Side-chain variation in a minibinder against the ATP synthase epsilon chain

The surface covered by the binder lay mainly on the strands and adjoining loops of the ATP synthase epsilon chain from Rhodobacterales, and extended onto a helical segment near the C-terminus. It presented a mixture of nonpolar and charged side chains. The binder, 68 residues long, met it with two helices and the loop between them.

Target sequence: MAANVQFDLVSPERKLTSVLVEQVQIPGADGDLTAMAGHEPTILSLRPGLLTATGAGVEEQYVVTGGFAELSADTISVLAELALPRGEMSQEVVTDLLKQATKAHEEAHPDEHHMTQKFLADLVHIAEDLGFHTNL

Starting binder sequence: SEKEEIKKELEERKKEIKENEKKALKMVERAAKNGIVDKEKARKMVKNATKKQFESVDEAERELEKLQ

The two are predicted to dock like this:
Amino acid sequence: MAANVQFDLVSPERKLTSVLVEQVQIPGADGDLTAMAGHEPTILSLRPGLLTATGAGVEEQYVVTGGFAELSADTISVLAELALPRGEMSQEVVTDLLKQATKAHEEAHPDEHHMTQKFLADLVHIAEDLGFHTNL
Amino acid sequence: SEKEEIKKELEERKKEIKENEKKALKMVERAAKNGIVDKEKARKMVKNATKKQFESVDEAERELEKLQ
């Protein structure tokens, strides 16, 4: 018997959704996971990627770039640095995100280059998966 | 040496954890200013996540020392 879990997604500027779902696929910085009802209390960081909430007649997809998720037995709460419904992504948004990520990589301390390179690579990957051009 | 390289990576990981915490707390401040989240609850969540990440590094350091 599939149980429902409350899914909330917000960014600093807006509340994007608050719905009951059966699961949420989360792009975790330390590995992707699928969260469901009954999950032990957990907090994880996000990477750029596609967040997918499904079940109970719902299918919602969001592009997120960073932030964190709090998982519990009956709630999944995500605060994302940037979150857009998949349908609001555009070539202009992708280009802006890639320019910002490239600049951040170039300005980063050498000790951080692995992390900023991975962030850029994850952005490129999701942009290409959605059918956008990634050359600047 | 391989062991020395792993120790260096763990120290770099600690720096990353602190920098990511600073970034996350700034995000929480913006969200709280806009009325999206409760400031103290969200700050606590960030600090708890940071604590767990440091505990993971401490465990990795402990396991590395066992390999002598």

All structures and binding effects described here were predicted by computation, and none was measured. Each variant was made from, and compared with, the best design up to that point, termed the parent sequence.

The I36Q mutation was predicted to be unfavorable for binding. Ile36, in the binder's loop, had rested against Val10 and Arg14 of the target, and the glutamine variant could not be placed reliably. A polar amide was probably a poor substitute for a branched hydrocarbon beside valine and the aliphatic stem of arginine.

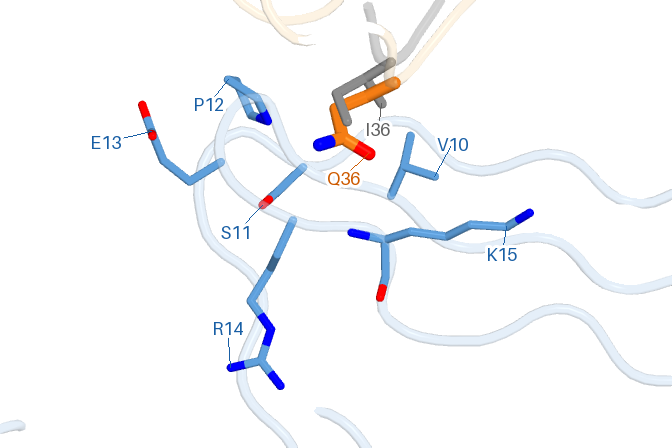
The I36Q mutation, with the old side chain in gray, the new one in orange and target residues Val10 to Lys15 in blue. The close-ups each come from a single predicted structure, whose polar contacts are dashed; some don't hold up in repeat predictions, and the text doesn't count them.

With N34V, binding was expected to fall far below that of the parent sequence. Asn34, on the binder's first helix, had formed a hydrogen bond to the backbone of target Pro12. Valine's side chain cannot make that bond, which may explain why no dependable binding geometry emerged.

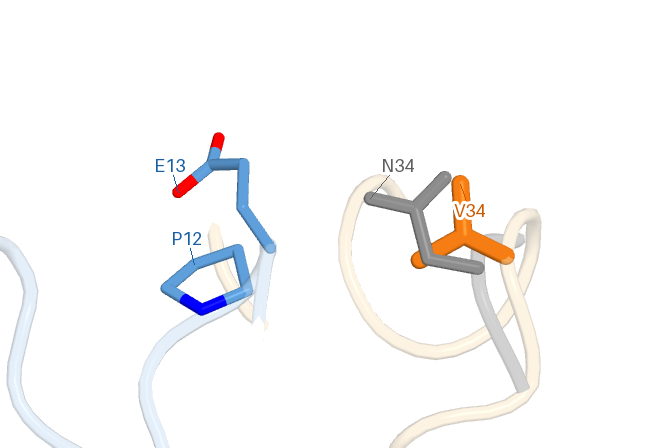
N34V, laid onto the parent pose, with target Pro12 and Glu13.

Carrying M45W, the binder had a weaker predicted interaction than the parent sequence. Met45, on its second helix, had lain against target Ile43, Phe68 and Glu70. The variant's placement was uncertain, but a bulky, rigid indole may have been hard to fit where flexible methionine had sat.

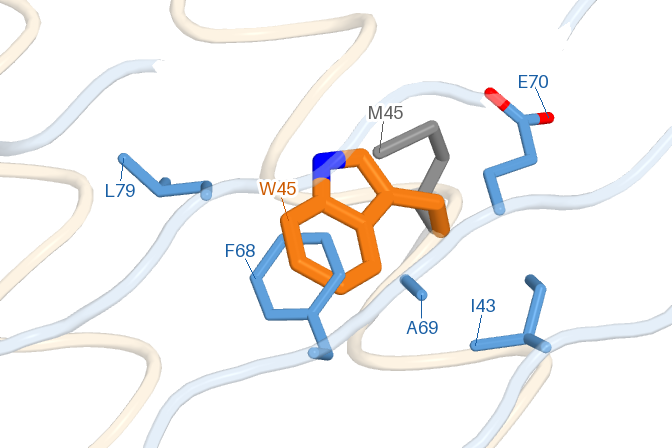
M45W, laid onto the parent pose, near target Ile43, Phe68 and Glu70.

The A49L mutation was computed to be strongly favorable. On the binder's second helix, Ala49 had touched only target Ile43, whereas leucine also reached Leu44 and Phe68. Fuller coverage of this hydrophobic patch apparently outweighed the loss of a salt bridge between binder Lys15 and target Asp111. The mutation was carried forward.

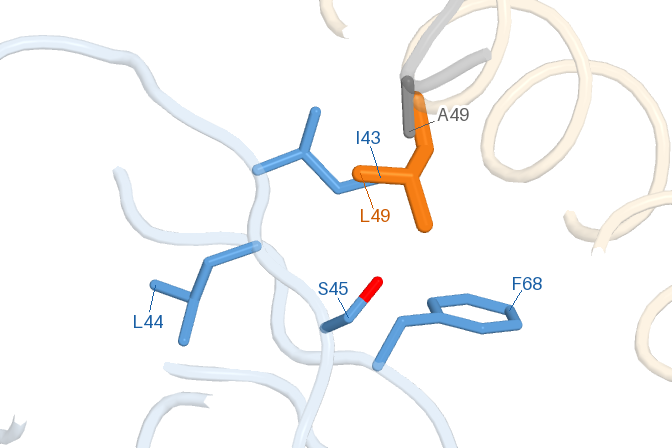
A49L with target Ile43, Leu44, Ser45 and Phe68.

Once V46G was introduced, binding was expected to decrease. Val46, on the binder's second helix, had contacted target Phe68, while glycine made no lasting contact. Nearby interactions shifted: binder Asn48 gained a hydrogen bond to target Glu70, for example, but binder Met27 and Leu49 lost target Phe68 and Leu44, respectively. Both lost packing and glycine's low helix propensity may have contributed.

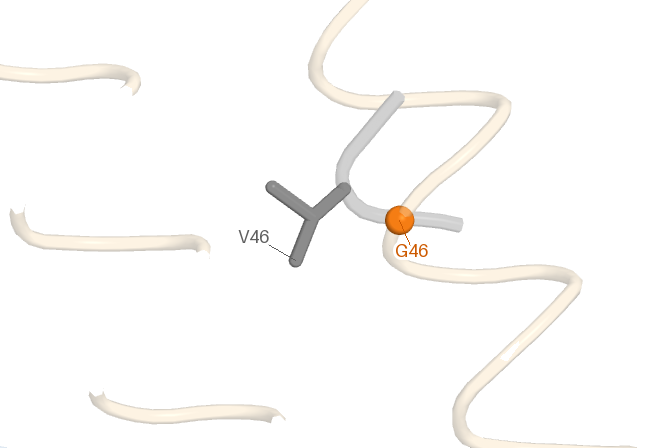
V46G, with the parent binder laid onto the new pose and no target residue near enough to be drawn.

Bearing M27F+I36K, the binder formed a much weaker modelled interaction. Met27, on its first helix, had nestled among target Pro12, Gly67, Phe68, Leu79 and Glu81, and its Ile36 had met target Val10, Glu13, Arg14 and Lys15. No reliable complex was obtained. A rigid ring in a crowded site and a positive charge beside two basic residues were both plausible causes, but could not be separated.

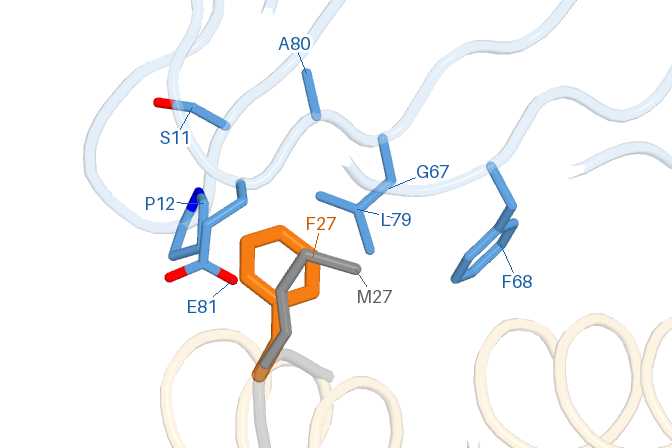
M27F, laid onto the parent pose, among target residues including Pro12, Phe68 and Leu79.

The L49A+K52I pair was predicted to be highly unfavorable. On the binder's second helix, alanine at position 49 again reached only target Ile43, and isoleucine at 52 gave up the lysine's hydrogen bonds to target Thr42 and the Ile43 backbone. Binder Gln53 also lost its hydrogen bond to target Ser45. Given the earlier gain from A49L, its reversal was a likely contributor.

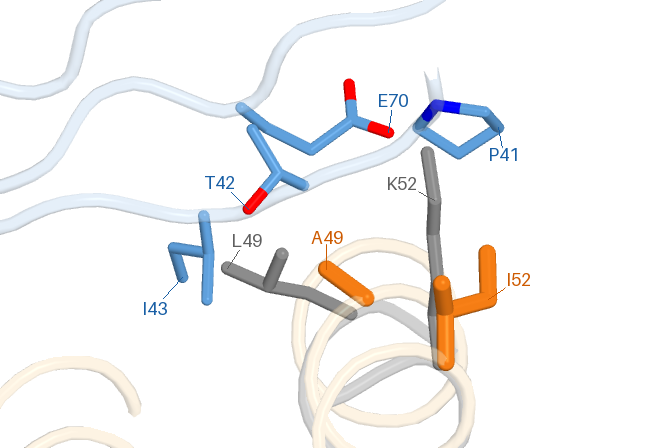
L49A+K52I, with the parent binder laid onto the new pose, near target Pro41, Thr42, Ile43 and Glu70.

For N20V+M27N, binding was expected to drop sharply. On the binder's first helix, Asn20 had only grazed target Met115, whereas Met27 had lain within the site around target Phe68 and Leu79. The variant had no well-defined pose. A short polar amide may have suited that site poorly, although an effect of N20V could not be excluded.

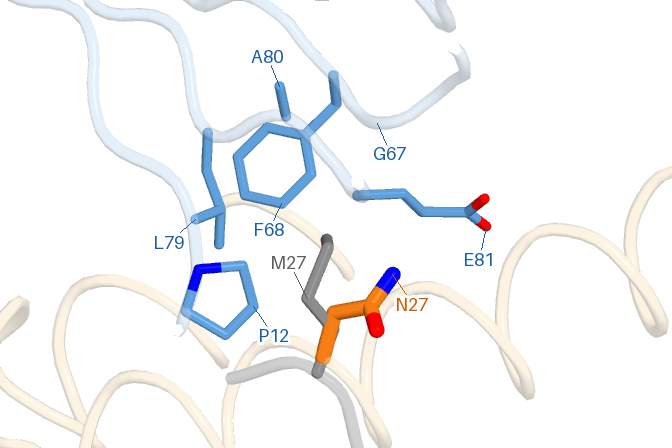
M27N with target Pro12, Gly67, Phe68 and Leu79 to Glu81.

Carrying R30E+K52Y, the binder was predicted to interact far more weakly than the parent sequence. Arg30, on its first helix, had leaned on target Pro12 and formed salt bridges with Glu13 and Glu81, which glutamate would be expected to repel. Tyrosine meanwhile replaced the binder lysine that bonded to target Thr42 and Ile43. The complex was poorly defined, and neither mutation could be blamed alone.

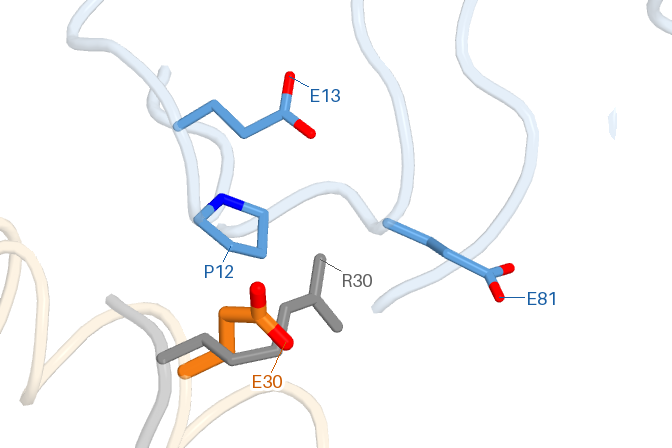
R30E with target Pro12, Glu13 and Glu81.

The computed effect of N34D was strongly unfavorable. Aspartate resembles the binder's Asn34 in shape but lacks the amide that donated a hydrogen bond to the backbone of target Pro12, and the variant could not be positioned with confidence. Together with N34V, this suggested that the position needed a hydrogen-bond donor.

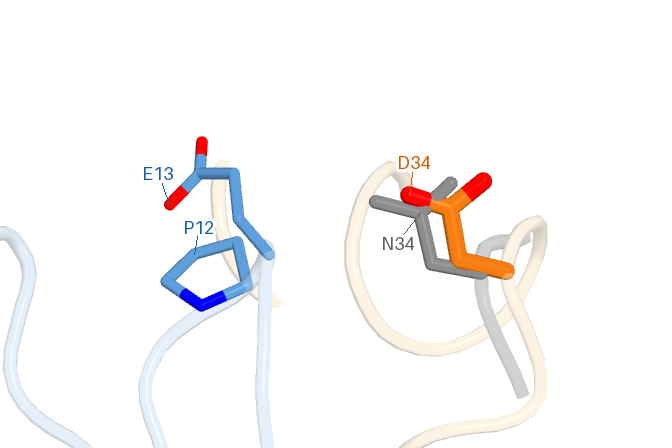
N34D, laid onto the parent pose, with target Pro12 and Glu13.

With E12L+E19V, binding was expected to increase. On the binder's first helix, Glu12 had made no steady contact, and Glu19 had sat near the like charge of target Glu112. The new Leu12 met target Asp111, the new Val19 met target Glu112 and Met115, and binder Lys15 regained its salt bridge to Asp111. Removing negative charge opposite this acidic helix probably helped, and both mutations entered the parent sequence.

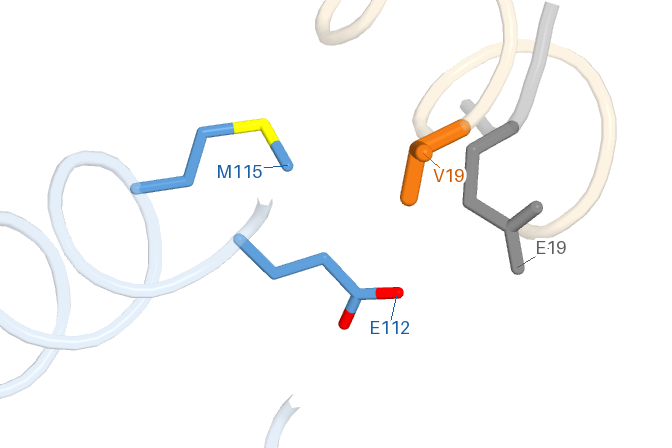
E19V with target Glu112 and Met115.

Bearing A24N, the binder formed a stronger modelled interaction. Ala24, on its first helix, had lacked a stable contact, whereas asparagine reached target Phe68. Two contacts seen in earlier designs also returned, those of binder Arg13 with target Asp30 and of binder Leu49 with target Phe68. No hydrogen bond from the new amide to the target appeared, so its added reach may have been what mattered. The mutation was retained.

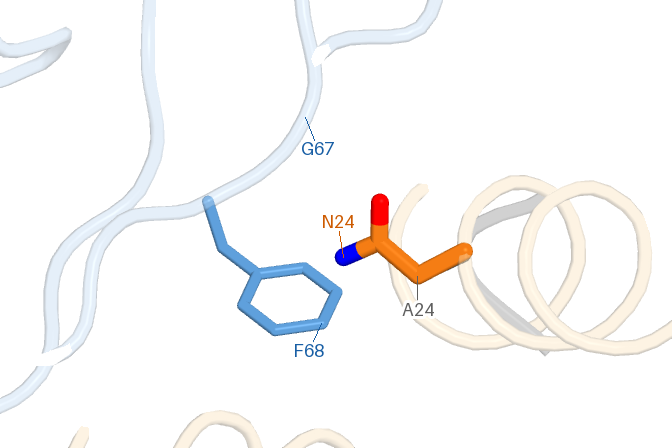
A24N with target Gly67 and Phe68.

The V28F mutation was predicted to be very unfavorable. Val28, on the binder's first helix, had sat against target Phe68, but phenylalanine lost that contact and merely brushed target Leu79. The ring was probably too large for the space that valine had filled.

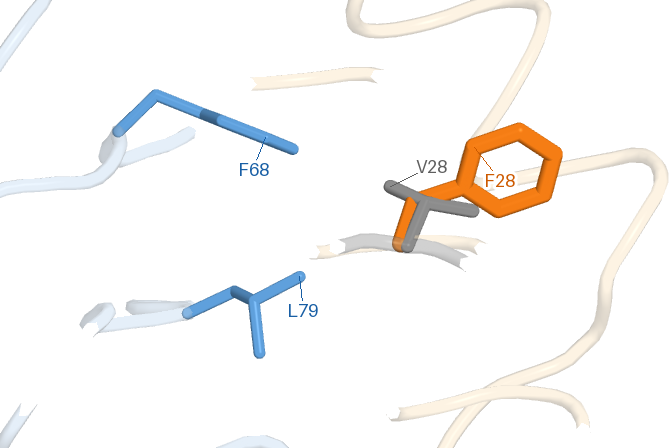
V28F with target Phe68 and Leu79.

When K52I was considered alone, binding was expected to stay about level with the parent sequence, which was kept. Isoleucine lost the binder's hydrogen bonds to target Thr42 and the Ile43 backbone, and only skimmed Ile43. Those bonds therefore seemed dispensable, pointing to L49A as the main cost in the earlier L49A+K52I variant.

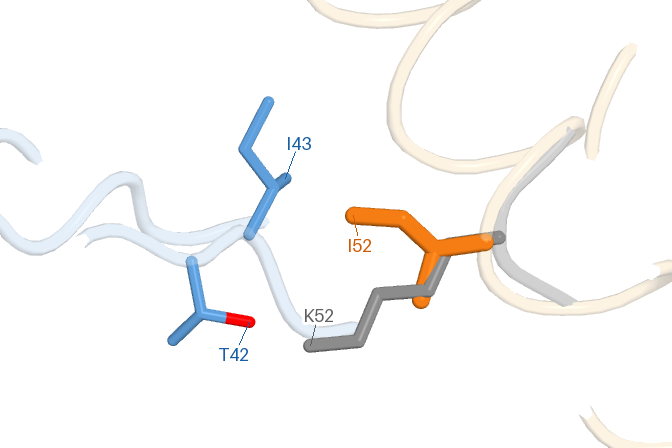
K52I with target Thr42 and Ile43.

Carrying M45L, the binder roughly matched the parent sequence in predicted binding. Leucine preserved the methionine's contacts with target Phe68 and Glu70 and added Ile43, while binder Asn24 lost touch with Phe68. The position appeared to accept an aliphatic residue of similar size more readily than tryptophan. Methionine was kept.

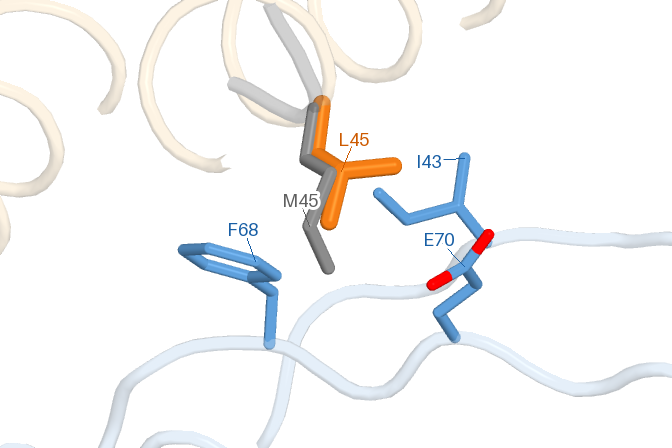
M45L with target Ile43, Phe68 and Glu70.

The L12E reversion had essentially no predicted effect and was not adopted. Binder Leu12 had lain against target Asp111 and His114, whereas glutamate brought a like charge near Asp111, so the contacts did not explain the tolerance. The result implied that E19V had supplied most of the benefit of E12L+E19V.

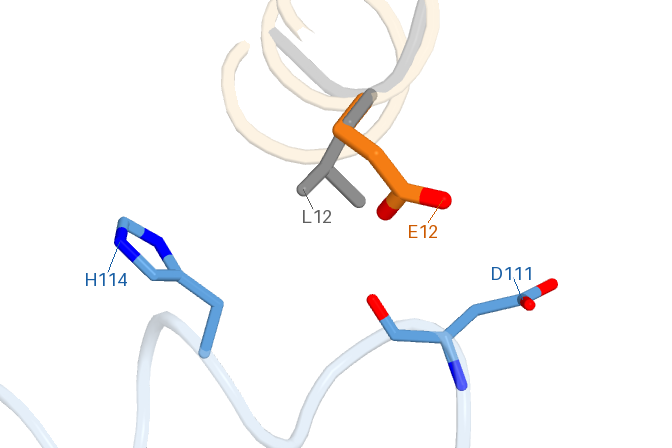
L12E with target Asp111 and His114.

With L12I, binding was expected to remain about the same. Isoleucine made only glancing contact with target Asp111 and none with His114, both of which leucine had touched. Packing at binder position 12 thus seemed to contribute little, and leucine stayed.

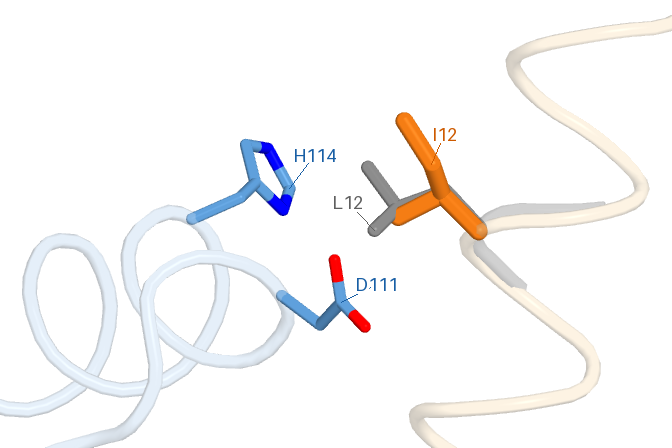
L12I with target Asp111 and His114.

Bearing R30K, the binder formed a modelled interaction comparable to that of the parent sequence. Lysine kept the contact with target Pro12 and the salt bridge to Glu13 but not the one to Glu81, and binder Arg13 lost its bridge to target Asp30. Either basic residue appeared adequate, and arginine was retained.

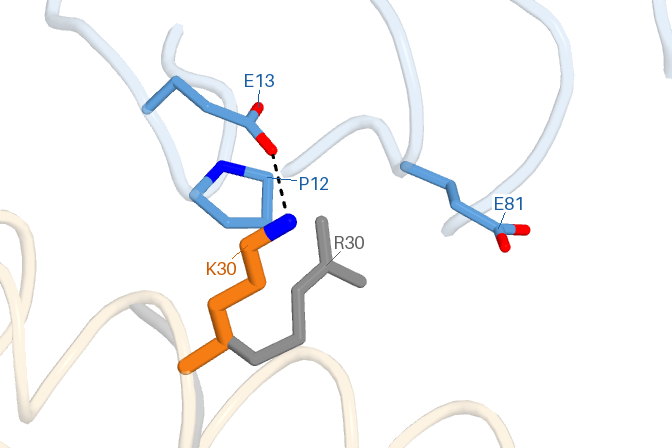
R30K with target Pro12, Glu13 and Glu81.

The best design overall carried E12L+E19V+A24N+A49L. It was predicted to bind far better than the starting design, with a confidently modelled interface.

Final binder sequence: SEKEEIKKELELRKKEIKVNEKKNLKMVERAAKNGIVDKEKARKMVKNLTKKQFESVDEAERELEKLQ

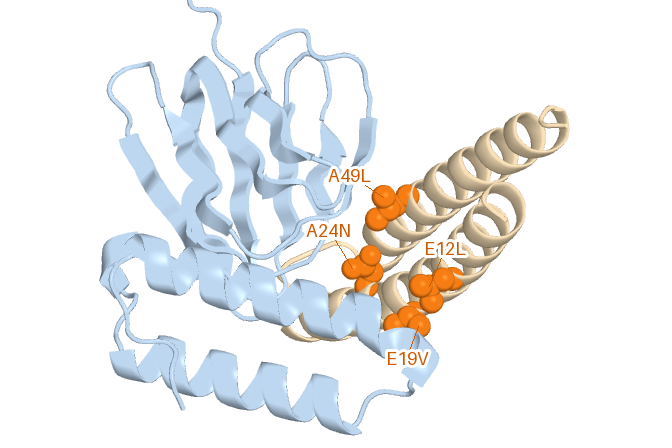
The final complex, with the target in pale blue, the binder in pale orange and the side chains that differ from the start as orange spheres.

Taken together, the predictions favored a closely fitted, largely nonpolar surface around target Phe68 and Ile43. The binder supplied it with leucine at 49, valines at 28 and 46, methionine at 27 and methionine or leucine at 45, joined by asparagine at 24. Size appeared to matter as much as hydrophobicity, since aromatic rings at 28 or 45 were disfavored, as were glycine at 46 and alanine at 49. Replacements of binder Met27 also fared badly, though they were examined only in pairs.

Around target Pro12, the predictions favored a hydrogen-bond donor such as asparagine at binder position 34, a nonpolar residue at 36 and, less certainly, a positive charge at 30. Opposite target Glu112 and Met115, they favored a small nonpolar residue over an acid at binder position 19, while positions 12 and 52 tolerated the single mutations tried. The changes to avoid were those that overfilled or hollowed out the hydrophobic center, or removed the hydrogen bond to the backbone of target Pro12.